# Antibody mutations against a DUF3168 domain-containing protein

The target was a DUF3168 domain-containing protein from Gammaproteobacteria: MADPSVALQIALYQHLTAALTVPVFDSVPECTPYPYVVIDSEIASNASPLSGKKREDRLLYLSVWSDYQGQTEVKRINAEIAEAMDGIKLPLSTGRSVAVRVLRTSSNREPDGRTYMGAVTLRIITQH

The starting antibody Fv, numbered sequentially along each chain, was: VH: QVQLQESGPGLVKPSQTLSLTCSFSGFSLSAATIAVGWIRQPSGKGLEWLAYISVLDVKVYNPSLKSRLTISKDTSKNQVSLKITSVTAADTAVYFCARLDNRIPAYWGQGTLVTVSS VL: DIQMTQSTSSLSASVGDRVTITCRASQRIGGYLAWYQQKPGKAVKLLIYYAKNLQSGVPSRFSGSGSGTDYTLTISSLQQEDFATYFCQQALRPRLTFGQGTKLEIK

Predicted complex (target, then binder):
């Protein structure tokens, strides 16, 4: 079975786009208004047994962007992501999602003083 | 060239199931950001979104109609189908198929009129 | 649900006029708004996405503006081919909702 990283990216995008009340992007088009969620980066670590299917622990980083003054909007969207993702079964076109868990959320005001960023880290275990 | 074409029965009797097919060309339902869906317009009225479907069979339905709607795809034929059960005169409309890019119906078909009449 | 309201159902204008069509959302939509042109017998055409961005192939006389709940479509110098019905649509939520439309007619 082929590596599931691309399939996981597609599945995350489609699931979050259907579930969230704000738009989701992999690549943010120019002149896109706030708020939105970005599927940012992935770190995949080998967790395979010596024999059998390959298993990888993946950290998936999502960011939430807002220009609402204060942290309430990014915190609300973080919670929305957590509710949509934690413990779900996420079907993949290749490979298999064994477990999905929300590891952490955070929010912060960006150095420009106007933009707020939320962050959600997912742990997703895949097998292929 | 992106094109979408609706096909439907024209006339359906009340209580029957309305079946619609969208055939499209110039793209395939293969990218994560693309969906194909249905919007309808009763005569002299506004537009009402019904449903859309994406490459991994992620389906979004209009909640007010969800119990009566089924959307499906046949990727090998570049087709998306919609069924509406238990139709009434209120379902008489022009039905449009559209390709959605990031929740935006960017490309539309010409529409097909469906009349529900006994 | 986010309701989209176009308070003017019909508008009369002459070729060369500057025309403004308005749209209001029932709650803030953050600029996630699209404008469409509908002519009888033709496919619906996307004009503007994300409130202000001109779709490829759309003439530069079309422009969009607005924020929060209030949005406008402007045609800077009306042409004969611009007589049509115009709809707004919110693209913030997965559930798509449209305005009722504004028909632009020859005066």
């Amino acid at each position: 079975m082929a590596d599931p990283s691309v399939a996981l990216q597609i599945a995350l995008y489609q699931h979050l786009t259907a579930a969230l009340t704000v738009p989701v992007f992999d690549s943010v088009p120019e002149c896109t208004p706030y708020p939105y969620v970005v599927i940012d980066s992935e770190i995949a670590s080998n967790a395979s047994p010596l024999s059998g299917k390959k298993r990888e622990d993946r950290l998936l980083y999502l960011s939430v962007w807002s220009d609402y003054q204060g942290q309430t909007e990014v915190k609300r969207i973080n919670a929305e992501i957590a509710e949509a993702m934690d413990g779900i079964k996420l079907p993949l076109s290749t490979g298999r999602s064994v477990a999905v868990r929300v590891l952490r959320t955070s929010s912060n005001r960006e150095p420009d003083g106007r933009t707020y960023m939320g962050a959600v880290t997912l742990r997703i275990i895949t097998q292929h | 060239q992106v094109q979408l074409q609706e096909s439907g029965p024209g006339l359906v009797k009340p209580s029957q199931t309305l079946s619609l097919t969208c055939s499209f060309s110039g793209f395939s339902l293969s990218a994560a950001t693309i969906a194909v869906g249905w919007i309808r317009q009763p005569s002299g009225k506004g537009l009402e979104w019904l449903a859309y479907i994406s490459v991994l069979d992620v389906k979004v339905y209009n909640p007010s109609l969800k119990s009566r709607l089924t959307i499906s795809k046949d990727t090998s034929k570049n087709q998306v189908s919609l069924k509406i059960t238990s139709v009434t005169a209120a379902d008489t409309a022009v039905y449009f198929c559209a390709r959605l890019d990031n929740r935006i119906p960017a490309y539309w078909g010409q529409g097909t009129l469906v009349t529900v009449s006994s | 649900d986010i309701q989209m309201t176009q308070s003017t159902s019909s508008l009369s204008a002459s070729v060369g006029d500057r025309v403004t069509i308005t749209c209001r959302a029932s709650q803030r939509i953050g600029g996630y708004l699209a404008w469409y042109q509908q002519k009888p017998g033709k496919a619906v055409k996307l004009l503007i996405y994300y409130a202000k961005n001109l779709q490829s192939g759309v003439p530069s006389r079309f422009s969009g503006s607005g924020s929060g709940t209030d949005y406008t479509l402007t045609i800077s110098s009306l042409q004969q081919e611009d007589f049509a019905t115009y709809f707004c649509q919110q693209a913030l939520r997965p559930r798509l909702t449209f305005g009722q439309g504004t028909k632009l007619e020859i005066k």

Nothing was measured here; every structure and every effect on binding was a model's prediction.

## Heavy R103Y

The first design carried heavy R103Y, in CDR-H3. The arginine had rested against target T17 and hydrogen-bonded to the backbone of T17, L20 and V22. This mutation was predicted to weaken binding. The tyrosine could not be placed reliably, but its single hydroxyl probably could not replace arginine's spread of hydrogen-bond donors. The starting design remained the baseline.

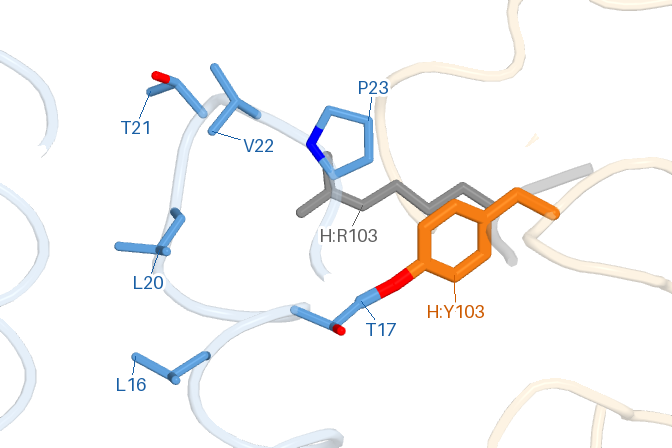
Heavy R103Y is shown near target T17, L20 and V22, with the old side chain gray, the new one orange and target residues blue. Each close-up shows one of several predicted models, with close polar atoms joined by dashes; a bond that most other predictions lack is treated as absent in the text.

## Heavy V55A

Next, a change was made in CDR-H2: heavy V55A, where valine had only grazed target I10 and Q14. The predicted outcome for binding was a decline. The alanine's position was uncertain, and such faint original contacts did not explain the loss.

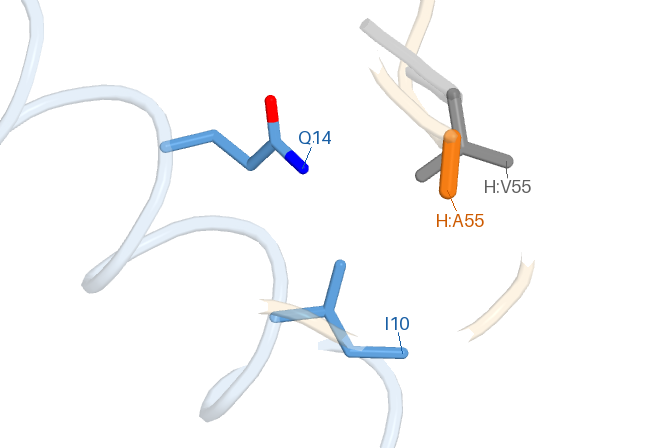
Heavy V55A is shown with target I10 and Q14.

## Heavy L56R

One position along, heavy L56R replaced a leucine that lay against I10, A11 and Q14 on the target's helix, its backbone hydrogen-bonded to Q14. The prediction for L56R: affinity-reducing. No dependable pose emerged, though a long, charged side chain plausibly suited this partly hydrophobic patch poorly.

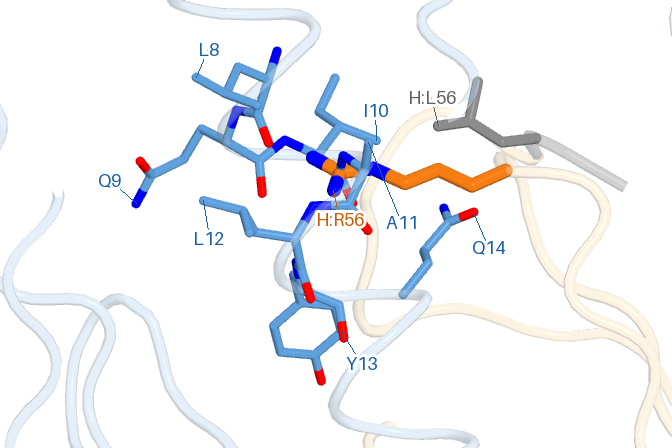
Heavy L56R is laid onto the earlier design's pose, near target I10, A11 and Q14.

## Heavy V55Y and light R93P

This design paired heavy V55Y with light R93P, in CDR-L3. The valine had skimmed target I10 and Q14, and the arginine had leaned on target T21. Together, the mutations weakened predicted binding. Neither new residue could be located with confidence, and neither could be blamed alone.

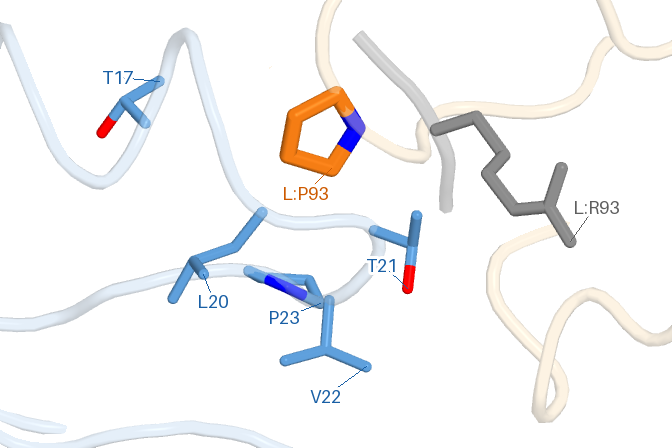
Light R93P is shown near target L20, T21 and V22.

## Heavy A32N and heavy R103N

Two changes were made to the heavy chain: A32N and R103N. The CDR-H1 alanine had touched target I10 and Y13, its backbone bonding to Q14, while the arginine had held the target backbone at T17, L20 and V22. The computed outcome was a decline in binding. The new geometry was unclear. Asparagine may have been too short to stand in for arginine, but the two effects could not be separated.

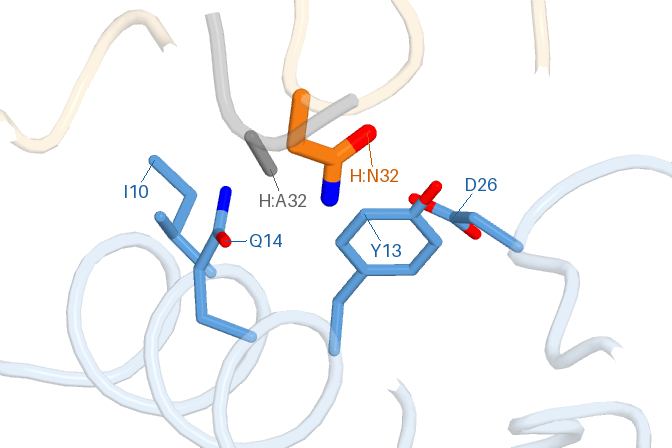
Heavy A32N is shown with target I10, Y13 and Q14.

## Heavy V55S and light Y50P

Then came heavy V55S with light Y50P. The valine had brushed target I10 and Q14, and the CDR-L2 tyrosine had sat against target P33. The prediction for the pair: affinity-enhancing. This design became the baseline.

The serine now hydrogen-bonded to target Q14 and the proline kept the P33 contact, although heavy A32 lost its contact with target Y13. Turning a marginal contact into a hydrogen bond may have helped, but neither mutation was tried alone.

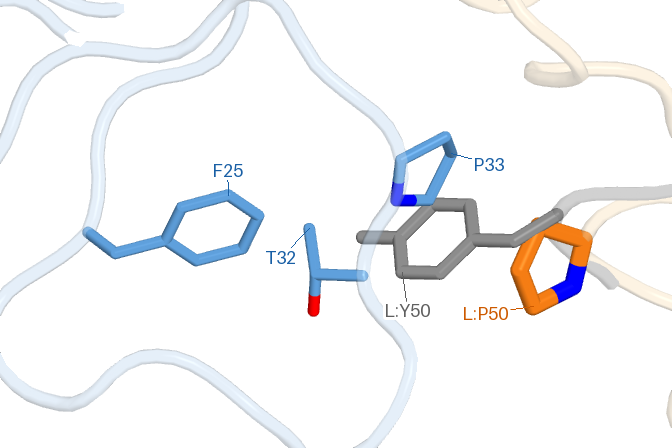
Light Y50P is shown with target F25, T32 and P33.

## Heavy A106Y

Heavy A106Y changed a CDR-H3 alanine that had no lasting contact with the target. It left predicted binding about as it was, and was not kept. The tyrosine made no stable contact either, so the extra bulk probably lay too far away to matter.

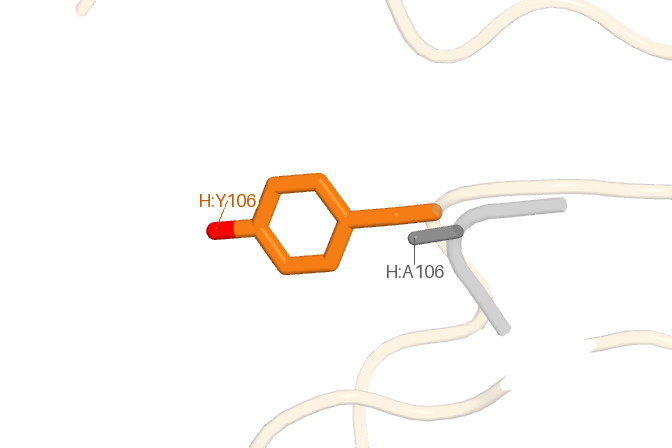
Heavy A106Y is shown with no target residue close enough to draw.

## Light P94L

A change was made in CDR-L3: light P94L. The proline had been in glancing contact with target T17, A18, L20 and T21. The modelled outcome for binding was a decline. Leucine did settle against target A18, so perhaps proline's restraint on the loop was worth more than that contact.

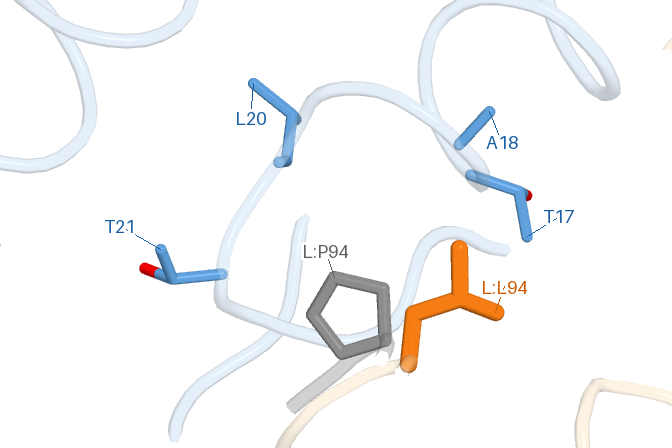
Light P94L is shown with target T17, A18, L20 and T21.

## Light G30S

In CDR-L1, light G30S replaced a glycine that just reached target P33 and Y34. The prediction for G30S: affinity-enhancing, and it joined the baseline. Serine only brushed those residues and target P35, so the contacts did not explain the gain. It may have steadied the loop, being less flexible than glycine.

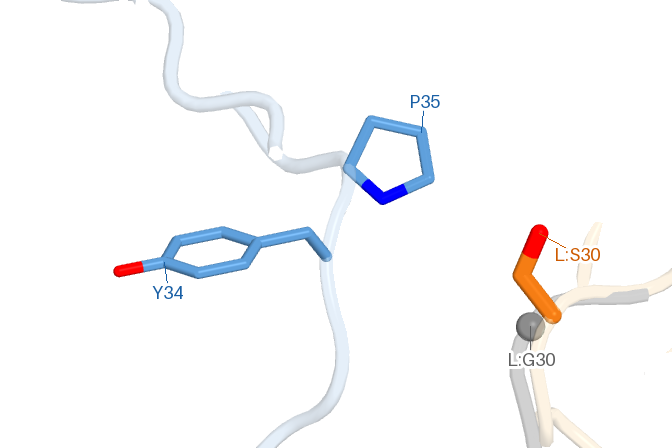
Light G30S is shown beside target Y34 and P35.

## Light P94K

Light P94K put lysine in place of the proline that skirted target T17, A18, L20 and T21. This mutation was predicted to weaken binding. Lysine hydrogen-bonded to the backbone of target A18, but heavy R103 lost its bond to target V22. As with leucine, a new contact apparently failed to make up for the shape proline provided.

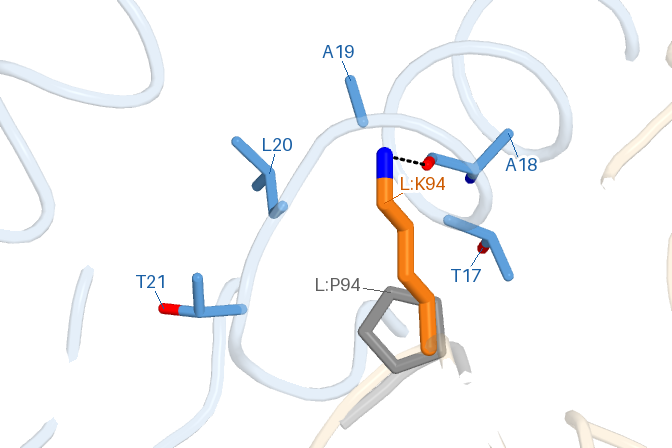
Light P94K is shown with target residues T17 through T21.

## Heavy R103Y on the updated baseline

The change heavy R103Y was now made on the updated baseline, where arginine still touched target T17 and bonded to the backbone of T17, L20 and V22. The predicted outcome for binding was a decline. This time tyrosine could be placed, against target Y13 and T17, without the backbone bonds. Aromatic packing seemed a poor trade at a helix end, where exposed carbonyls typically welcome donors and positive charge.

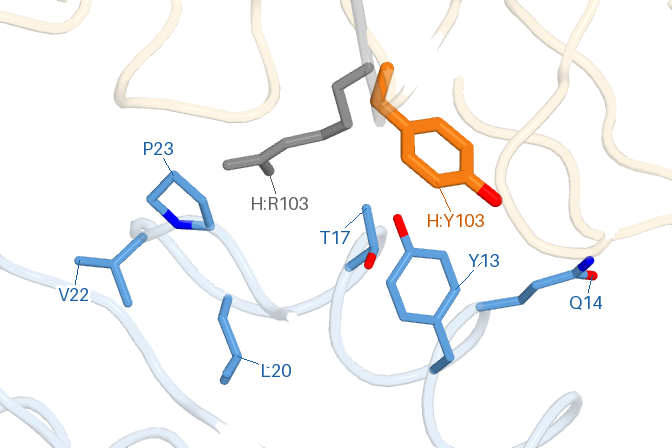
Heavy R103Y is shown with target Y13, T17, L20 and V22.

## Light Y32L and light L92I

This design combined light Y32L and L92I. The CDR-L1 tyrosine had nestled against target P23, T32 and P33 and hydrogen-bonded to the backbone of P33 and P35; the leucine had touched target V22. The prediction for the pair: strongly affinity-reducing. No trustworthy pose was obtained. A leucine side chain could not supply tyrosine's hydrogen bonds, a likely cost, though L92I may also have contributed.

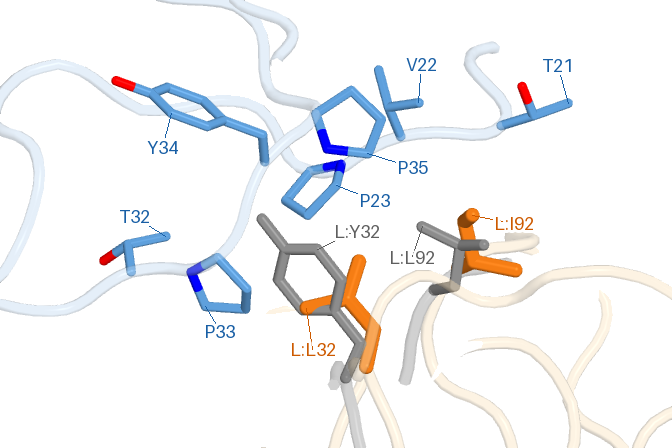
Light Y32L and L92I are shown with target V22, P23, P33 and P35.

## Light Y32G

Light Y32G removed the side chain that met target P23, T32, P33 and P35. The mutation weakened computed binding. Glycine scarcely reached target P33, light P50 lost its contact there, and heavy R103 lost its bonds to target L20 and V22. In exchange, light S30 pressed against target P35, and light G31 bonded to target P33, backbone to backbone. That rearrangement apparently compensated only in part.

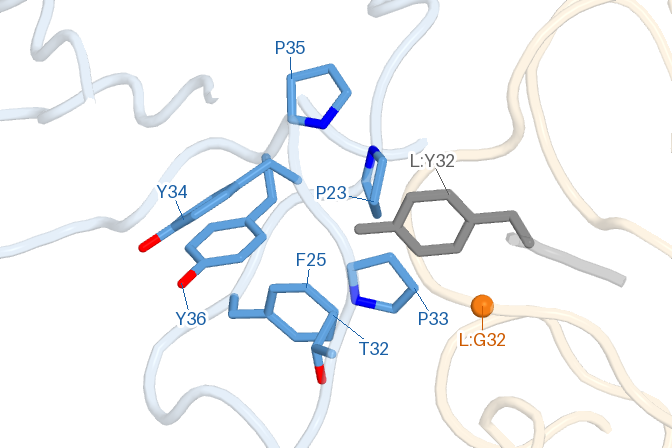
Light Y32G is shown near target P23, T32, P33 and P35.

## Heavy S54F

A change was made in CDR-H2: heavy S54F. The serine had touched target Q14 and hydrogen-bonded to it. The predicted outcome for binding was a large improvement, and this design became the baseline.

Phenylalanine gave up the hydrogen bond but lay across target Q14 and T17, and light P94 now rested against target A18. Covering neighboring turns of the helix with a broad ring probably outweighed a polar bond that water could replace.

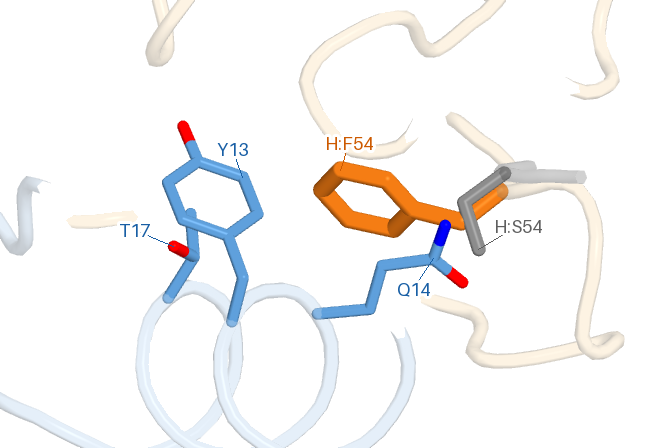
Heavy S54F is shown with target Y13, Q14 and T17.

## Heavy V58Q and light L92Y

Heavy V58Q came together with light L92Y. The valine had contacted target Q14, and the leucine target V22. The prediction for the pair: affinity-reducing. Both contacts survived, while glutamine added target A18 and tyrosine added target P23 and P35. These wider contacts did not explain the decline, and either mutation could have caused it.

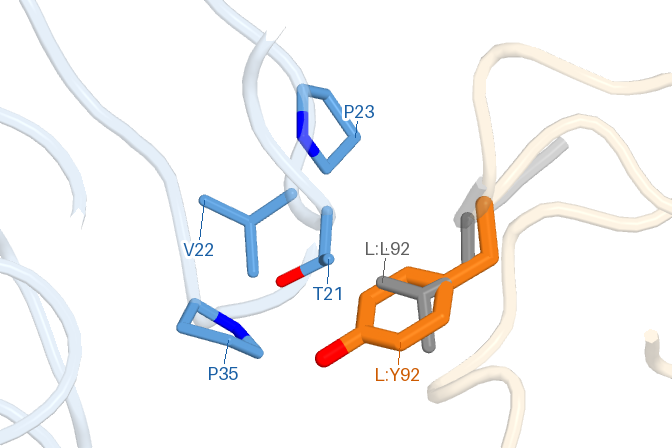
Light L92Y is shown with target V22, P23 and P35.

## Light Y32E

Light Y32E put glutamate where tyrosine had touched target P23, T32 and P33 and bonded to the backbone of P33 and P35. This mutation was predicted to weaken binding greatly. Glutamate held no persistent contact. Like leucine and glycine, it lacked the ring and hydroxyl, and its negative charge was probably unwelcome among prolines and backbone carbonyls.

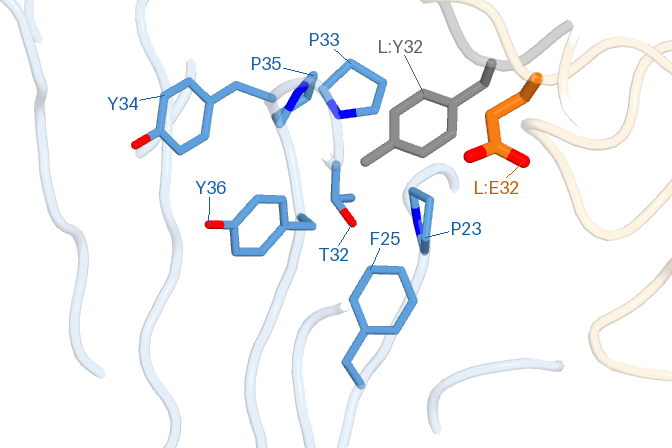
Light Y32E is shown near target P23, T32, P33 and P35.

## Heavy S54F and V55S with light G30S and Y50P

The best design carried these four mutations. Its interface was modelled with confidence, and its predicted binding was far better than at the start. Its sequence was: VH: QVQLQESGPGLVKPSQTLSLTCSFSGFSLSAATIAVGWIRQPSGKGLEWLAYIFSLDVKVYNPSLKSRLTISKDTSKNQVSLKITSVTAADTAVYFCARLDNRIPAYWGQGTLVTVSS VL: DIQMTQSTSSLSASVGDRVTITCRASQRISGYLAWYQQKPGKAVKLLIYPAKNLQSGVPSRFSGSGSGTDYTLTISSLQQEDFATYFCQQALRPRLTFGQGTKLEIK

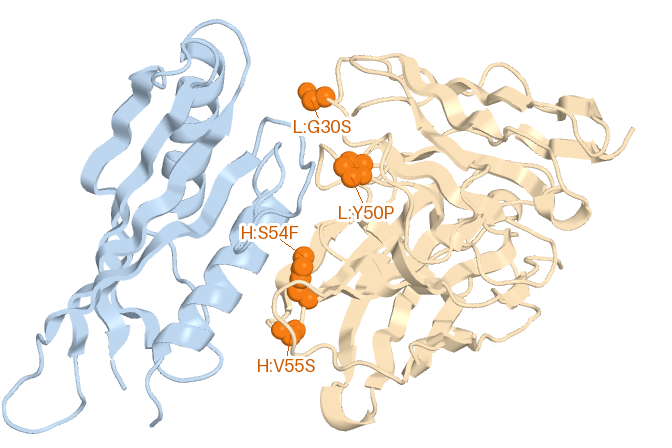
The whole final complex is shown with the target pale blue, the binder pale orange and side chains that differ from the start as orange spheres.

So what did this target want? Along its helix, the predictions favored an aromatic ring at heavy 54 over target Q14 and T17, and leucine at heavy 56 against target I10 and A11. A small hydrogen-bonding residue at heavy 55 was supported only alongside proline at light 50. Where the helix ended, they favored arginine at heavy 103 to bond with the target's backbone. At the target's proline-rich loop, they favored tyrosine at light 32, with serine nearby at light 30.

The predictions argued against replacing heavy R103, light Y32 or light P94, and against the charged residues tried at heavy 56 and light 32. Extra contacts alone were no guarantee: several designs gained them and still lost predicted affinity.